Researcher: How does a binder hold on to a surface where greasy side chains lie among charged ones, and strand backbones offer hydrogen bonds that water can also make? That is the problem at this site on the hydrogenase nickel incorporation protein HypA/HybF.

The target sequence is: MHETVIARRIIDDAQKKAGKGGEIESIILDVGELGPIHDHELREILETLTKWKIKIKEIKAKAKCNCGHSGHPKVLERGHEFCLYVCEKCGKVPKLYEGGDIRIRQVTVKKAKKVKN

The starting minibinder, of 91 residues, is: NEEFRIIELENGDIIIFLKIKSEKSAKRKTRAIAKLDPRLGRILARLLLKLLKYSKNKEGYGIYVQIISGHIRLQPADGNKPPKQPPAVAQ

The predicted pose of the binder on its target:
């Protein structure tokens, strides 16, 4: 399931942010509107895999095309396993600069643990 | 000038770079060397056909086909670099 793999990547990245031995209490995620996973799916998997408090903020899609047009792209089709979007002006695939990925906005750590060396 | 590349990332994701020609003179042939799950392959083929039918631009342009854990997303080509993995840590 791609949701589980995405969630594990988020967990790994959050742990890197918290530092080795850091115990995470909560996380705030920016989840792109046109990203690889819907908000509710990501929340469910993260709640299954962690005991963290999960807060998700949806980020609306904004794209810029090489033709110069910018704004919300036209979504031609979206399913569970894909999202196809294009520039409304020229029909090329534009560059999403917002709303296409998942970003960790904040990681809250309960307290630092000492690493014995 | 590469028209077709397959890049396998360390985590097993596959990035396929394709150059789409929507002009009447697009004669190039690219061999598909990607090994895709047949279900995802059918989806990809359908999406590429839909993109070609919608294209209003006669010039060729490059795209990346990103397949992350079974999710297909098209992105504009940005040199030879694969698209970044989700997500990034920010504070």
């Amino acid at each position: 399931m791609h949701e589980t793999v995405i969630a594990r990547r988020i967990i790994d990245d959050a742990q890197k942010k918290a530092g080795k031995g850091g115990e995470i209490e909560s996380i705030i995620l920016d989840v792109g509107e046109l990203g690889p996973i819907h908000d509710h799916e990501l929340r469910e998997i993260l709640e299954t895999l962690t005991k963290w408090k999960i807060k998700i903020k949806e980020i609306k899609a904004k794209a810029k095309c090489n033709c110069g047009h910018s704004g919300h792209p036209k979504v031609l089709e979206r399913g569970h396993e894909f999202c196809l979007y294009v520039c409304e002006k020229c029909g090329k695939v534009p560059k999403l600069y917002e709303g296409g990925d998942i970003r960790i906005r904040q990681v809250t750590v309960k307290k630092a643990k000492k690493v014995k060396n | 000038n590469e028209e077709f590349r397959i890049i396998e990332l360390e985590n097993g994701d596959i990035i396929i770079f394709l150059k789409i020609k929507s002009e009447k003179s697009a004669k190039r042939k690219t061999r598909a060397i990607a090994k895709l799950d047949p279900r995802l392959g059918r989806i990809l083929a359908r999406l590429l056909l839909k993109l070609l039918k919608y294209s209003k631009n006669k010039e060729g342009y490059g795209i990346y086909v990103q397949i992350i854990s079974g999710h297909i997303r098209l992105q504009p080509a940005d040199g030879n670099k694969p698209p970044k993995q989700p997500p990034a840590v920010a504070q």

Modeller: The binder sets its second helix against target Glu77, Glu81, Phe82 and Leu84, while its fourth strand hydrogen-bonds along the target's backbone. All structures and binding changes here are computational predictions, not observations. Each candidate is compared with the parent sequence, meaning the best design so far.

Researcher: What does Ala90Ile do in the binder's tail?

Modeller: It is predicted to strengthen binding, and joins the parent sequence. Alanine has no lasting contact, whereas isoleucine rests against Arg9 and Ile10 on a target helix. Nearby, binder Val89 and Gln91 gain hydrogen bonds to target Ile102 and Asp101, so the larger hydrophobic group probably anchors the tail.

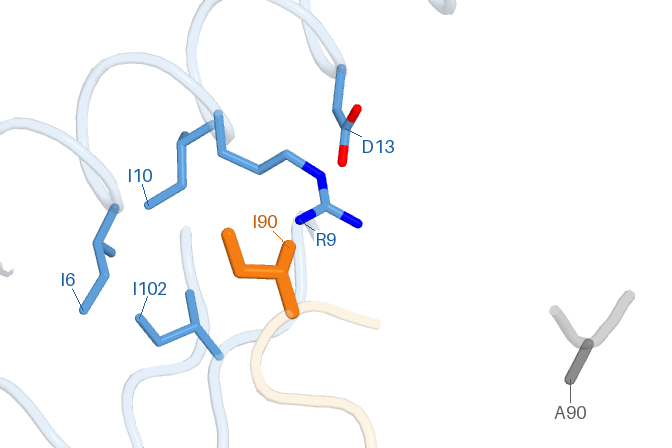
Ala90Ile, with the old binder laid onto the new pose, shows the old side chain in gray, the new in orange, and target residues including Arg9 and Ile10 in blue. In every panel, a dashed line is a polar contact in that particular model; the discussion ignores those that don't recur across predictions.

Researcher: And Ala88Gly, in the same tail?

Modeller: That candidate is predicted to bind more weakly. Alanine only grazes target Asp101, and glycine loses even that, while binder Gln91 gives up its hydrogen bond there. Glycine's flexibility may loosen the tail.

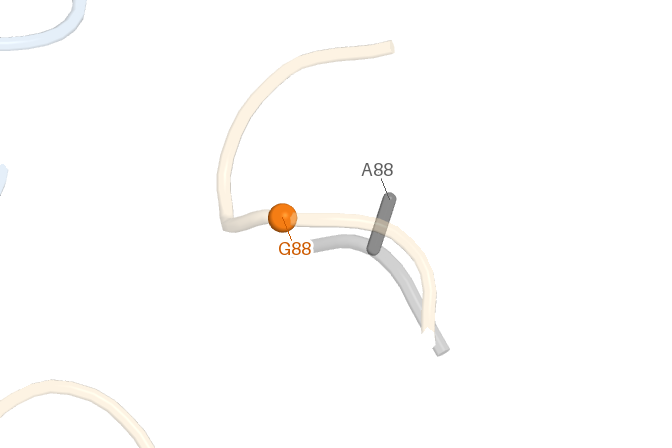
Ala88Gly has no target residue close enough to be drawn.

Researcher: What about Ser55His in a binder loop, with Pro76Gln in the fourth strand?

Modeller: The pair is inferior by the score. Histidine lies against target Gly91 and Lys92, where serine hardly reaches the surface. Glutamine trades proline's packing with target Val93 and Lys95 for hydrogen bonds to target Asn66 and Pro94. Those bonds may not repay the loss of proline's rigidity, but neither replacement is tested alone.

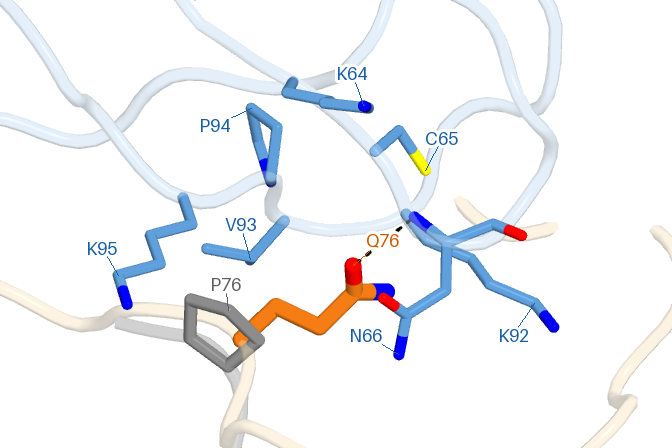
Pro76Gln is shown with target Asn66, Val93, Pro94 and Lys95.

Researcher: How does Leu47Arg fare in the binder's second helix?

Modeller: It is predicted to weaken binding greatly. Leucine covers target Phe82 and Leu84, a hydrophobic patch where burying a charge would probably be costly. No reliable bound arrangement emerges, so arginine's contacts are unknown.

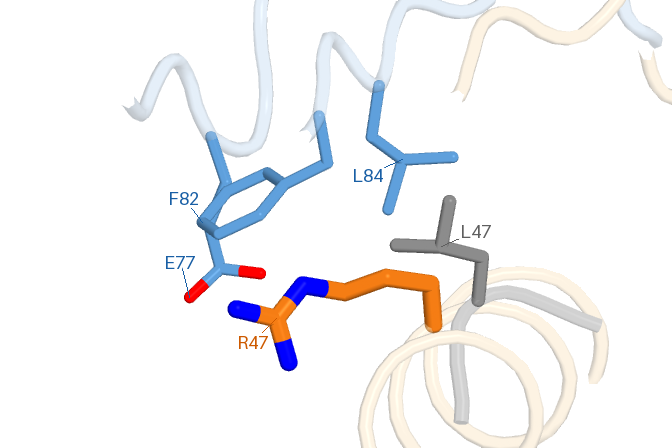
Leu47Arg appears with target Glu77, Phe82 and Leu84.

Researcher: And Leu40His, earlier in that helix?

Modeller: This candidate is predicted to bind more weakly. Leucine leans on target Glu81, which histidine scarcely reaches. A polar ring, often uncharged, need not suit an acidic neighbour, and here it seems to sacrifice packing.

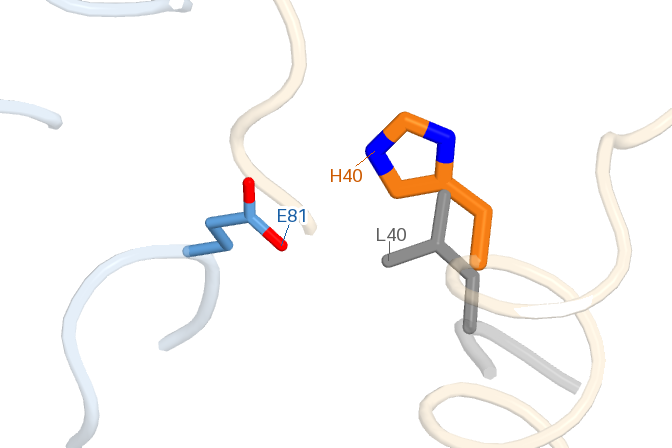
Leu40His is drawn beside target Glu81.

Researcher: What comes of Ala26Val, in the binder's first helix?

Modeller: It is superior by the score and is carried forward. Neither side chain keeps contact with the target. Elsewhere, binder Asp13 gains a salt bridge to target Arg9, while some packing contacts appear and others vanish. The effect is presumably indirect, and the contacts do not settle its cause.

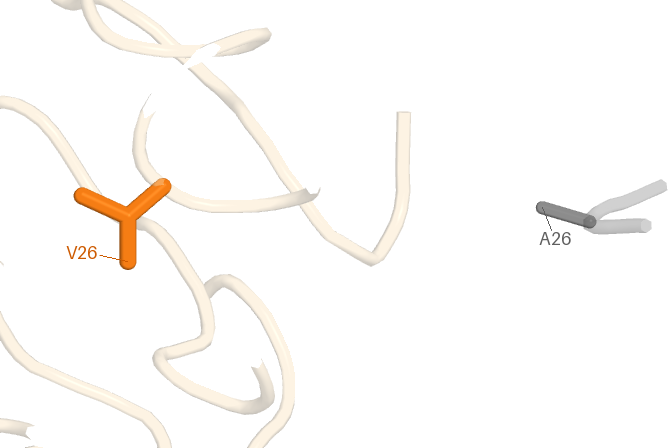
Ala26Val is shown with the old binder laid onto the new pose and no target residue near enough to draw.

Researcher: What happens with Arg73Asn, in the binder's fourth strand?

Modeller: The candidate is predicted to bind far more weakly. Arginine lies against target Gly100 and hydrogen-bonds to its backbone, while asparagine makes no stable contact. Asparagine can also donate hydrogen bonds, but is probably too short here.

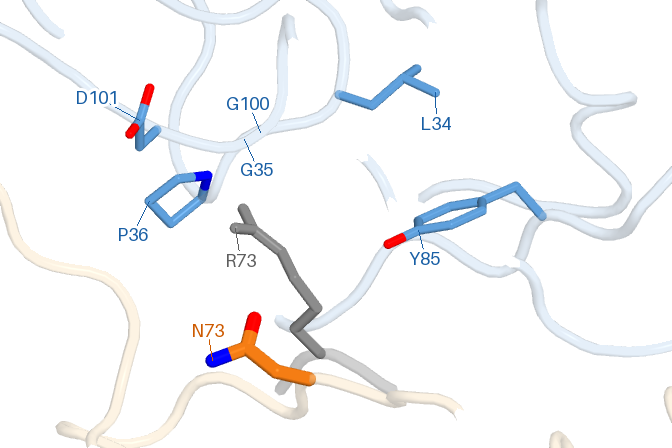
Arg73Asn appears with target Pro36, Tyr85, Gly100 and Asp101.

Researcher: Suppose Arg46Ser in the second helix comes with Ile72Leu in the fourth strand.

Modeller: Together they are predicted to weaken binding greatly. Serine loses arginine's salt bridge to target Glu77. Leucine keeps the backbone pairing with target Glu81 and extends it to Cys83, but lacks isoleucine's packing against target Phe82. Either loss could matter, and their shares cannot be separated.

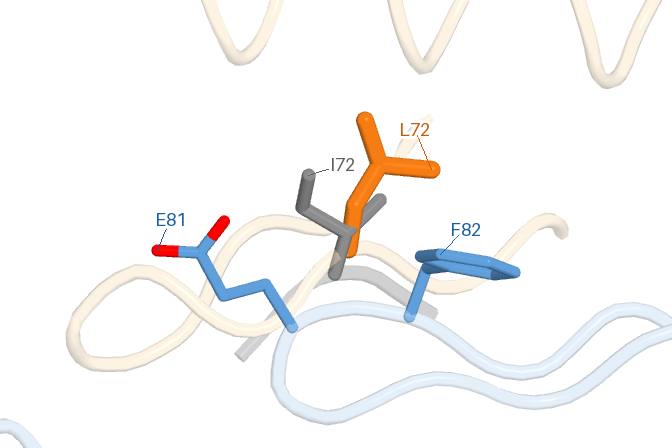
Ile72Leu is shown beside target Glu81 and Phe82.

Researcher: What about Asp13Asn and Tyr61Phe, in the binder's second and third strands?

Modeller: The candidate is about level by the score, so the parent sequence stays. Asparagine drops the salt bridge to target Arg9, and phenylalanine lacks tyrosine's contact with target Lys92. Neither contact seems essential, unless the replacements have offsetting effects.

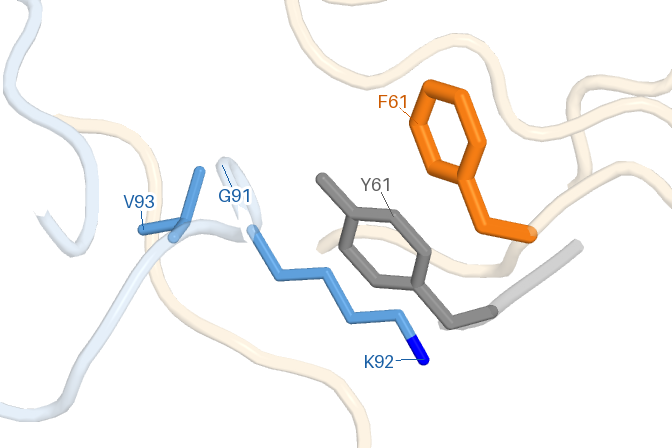
Tyr61Phe is drawn with target Gly91, Lys92 and Val93.

Researcher: How does Arg73Lys fare in the fourth strand?

Modeller: It is far inferior by the score. Lysine keeps the positive charge but only brushes target Gly100, without the hydrogen bond to its backbone. Taken with asparagine, this suggests that the position needs arginine's reach and its flat, hydrogen-bonding guanidinium group.

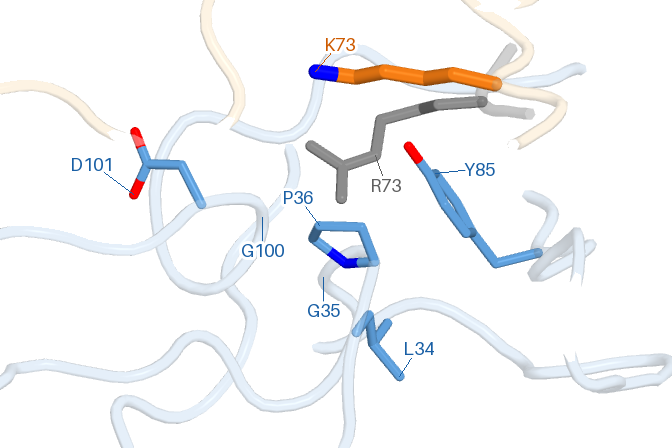
Arg73Lys appears with target Pro36, Tyr85, Gly100 and Asp101.

Researcher: And Asp13Arg in the binder's second strand, with Gly70Thr in a loop?

Modeller: These replacements are predicted to weaken binding. Arginine puts a positive charge near target Arg9 in place of a salt bridge. Threonine, like glycine, merely skims target His2 and Glu81. Since neutral asparagine appears tolerated at binder position 13, repulsion is a plausible cause, though threonine could also strain the loop.

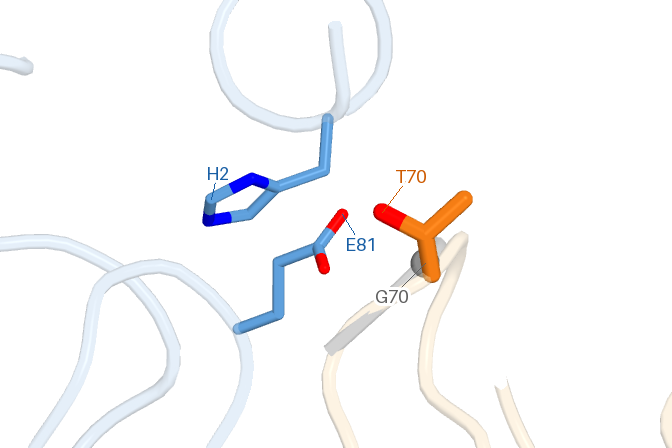
Gly70Thr is shown with target His2 and Glu81.

Researcher: What does Asn11Val do, in an early binder loop?

Modeller: It is predicted to leave binding about the same, and is not kept. Both side chains make only glancing contact with target Arg9, so their polarity probably matters little.

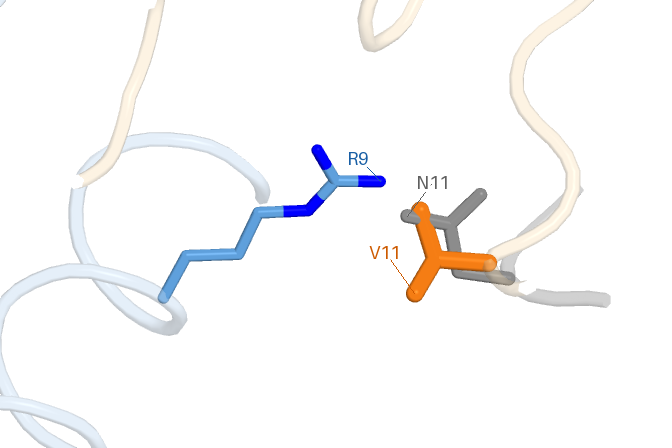
Asn11Val is drawn beside target Arg9.

Researcher: What about His71Phe in the fourth strand, with Asp78Glu in the following loop?

Modeller: This candidate is predicted to bind more tightly, and becomes the parent sequence. Phenylalanine retains histidine's contacts with target Pro36, Glu81 and Phe82, and adds target His2 and His80. Neither acid at binder position 78 holds on to the target. The larger, less polar ring is the likelier contributor, but no candidate isolates it.

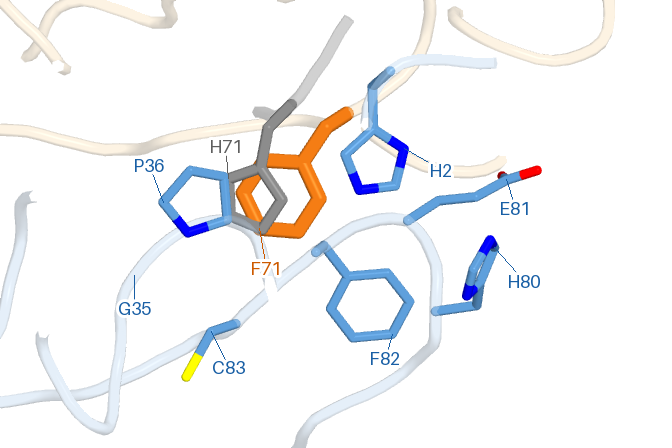
His71Phe appears among target His2, Pro36, His80, Glu81 and Phe82.

Researcher: And Val89Ile, in the binder's tail?

Modeller: Predicted binding is essentially unchanged, so valine stays. Both residues sit against target Pro36 and pair with the backbone of target Ile102. The extra carbon finds no new partner.

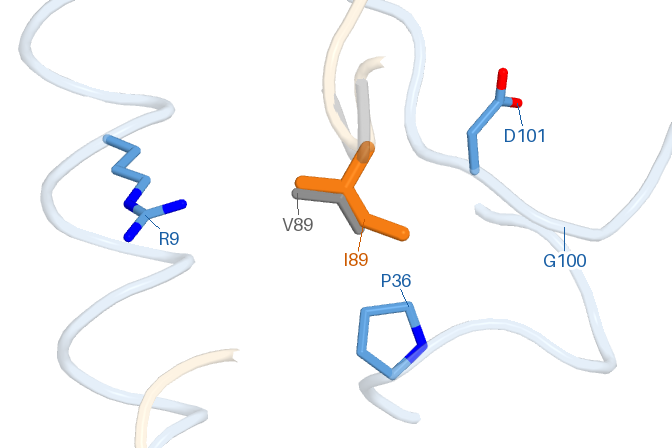
Val89Ile is shown with target Arg9, Pro36, Gly100 and Asp101.

Researcher: What follows from Ile7Val, in the binder's first strand?

Modeller: The candidate is comparable by the score, and isoleucine remains. Neither residue has a persistent target contact, and the rest of the interface is unaltered.

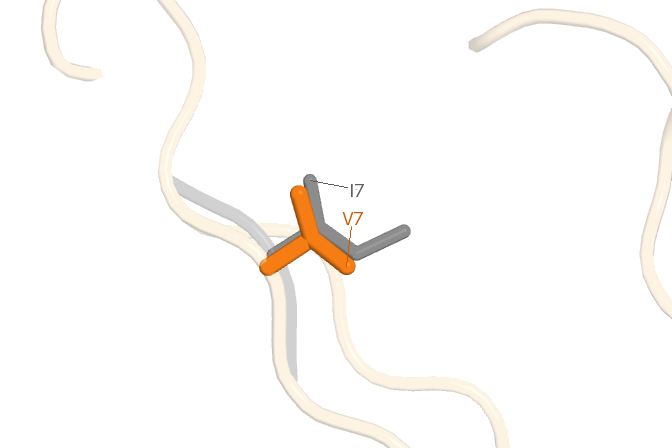
Ile7Val has no target residue within drawing range.

Researcher: How about Tyr54Val, at the end of the second helix?

Modeller: It is predicted to weaken binding. Valine still meets target Leu76 and adds target Gly91, so the local contacts do not explain the result. Farther away, binder Ser69 and Phe71 lose touch with target His2, which may mean the smaller side chain lets the binder shift.

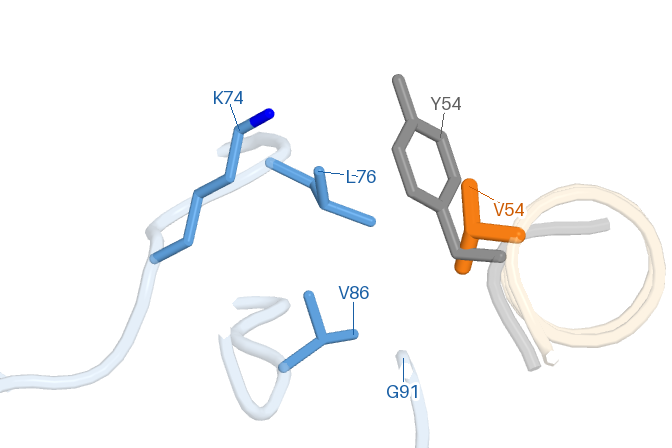
Tyr54Val is drawn with target Lys74, Leu76, Val86 and Gly91.

Researcher: And Lys50Glu, one turn earlier?

Modeller: That candidate is predicted to bind much more weakly. Lysine lies across target Leu76 and Leu84 and forms a salt bridge with target Glu77. Glutamate would probably repel that acid, although the modelled complex is too uncertain to assign new contacts.

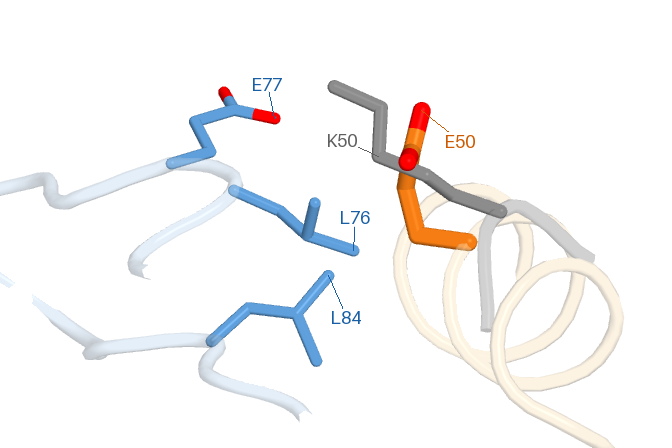
Lys50Glu, laid onto the earlier design's pose, appears with target Leu76, Glu77 and Leu84.

Researcher: What does Leu47Ile do in the same helix?

Modeller: It is inferior by the score. Isoleucine keeps leucine's contact with target Phe82 and adds target Leu84, so lost contacts are not the explanation. Branching next to the backbone may suit the helix or the patch less well. Together with the arginine result, this suggests that both shape and hydrophobicity count.

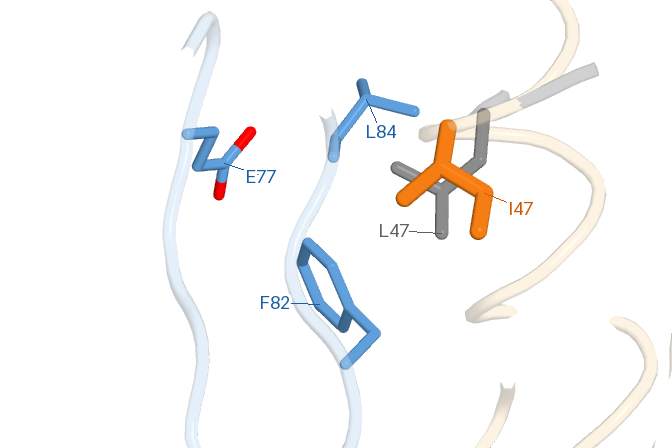
Leu47Ile is shown with target Glu77, Phe82 and Leu84.

Researcher: Which design is best overall?

Modeller: The one carrying Ala26Val, His71Phe, Asp78Glu and Ala90Ile. It is predicted to bind far more tightly than the starting design, and its interface is modelled with confidence.

Its sequence is: NEEFRIIELENGDIIIFLKIKSEKSVKRKTRAIAKLDPRLGRILARLLLKLLKYSKNKEGYGIYVQIISGFIRLQPAEGNKPPKQPPAVIQ

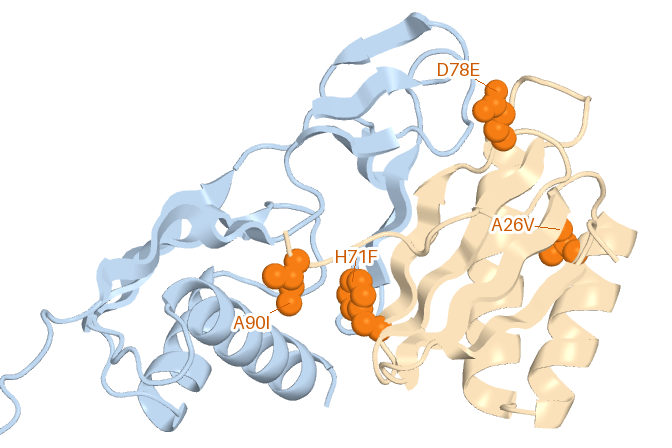
The whole final complex shows the target in pale blue and the binder in pale orange, with side chains that differ from the start as orange spheres.

Researcher: What does this target want from a binder, then?

Modeller: The predictions favor a helix that combines hydrophobic packing with positive charge. Binder Leu47 covers target Phe82, binder Tyr54 meets target Leu76, and binder Arg46 and Lys50 pair with target Glu77, though the evidence for Arg46 comes from a double replacement.

They also favor a strand paired with the target's backbone, carrying arginine at binder position 73 and probably phenylalanine at 71. The arginine preference is strong, although its contact with target Gly100 is not a steady feature of the final interface. In the binder's tail, they favor a bulky hydrophobic residue at 90 against target Arg9 and Ile10, flanked by backbone hydrogen bonds. Valine at binder position 26 appears to help indirectly.

The changes to avoid in the binder, by these predictions, are arginine or isoleucine at 47, an acid at 50, lysine or asparagine at 73, histidine at 40, valine at 54, glycine at 88 and, less certainly, a positive charge facing target Arg9.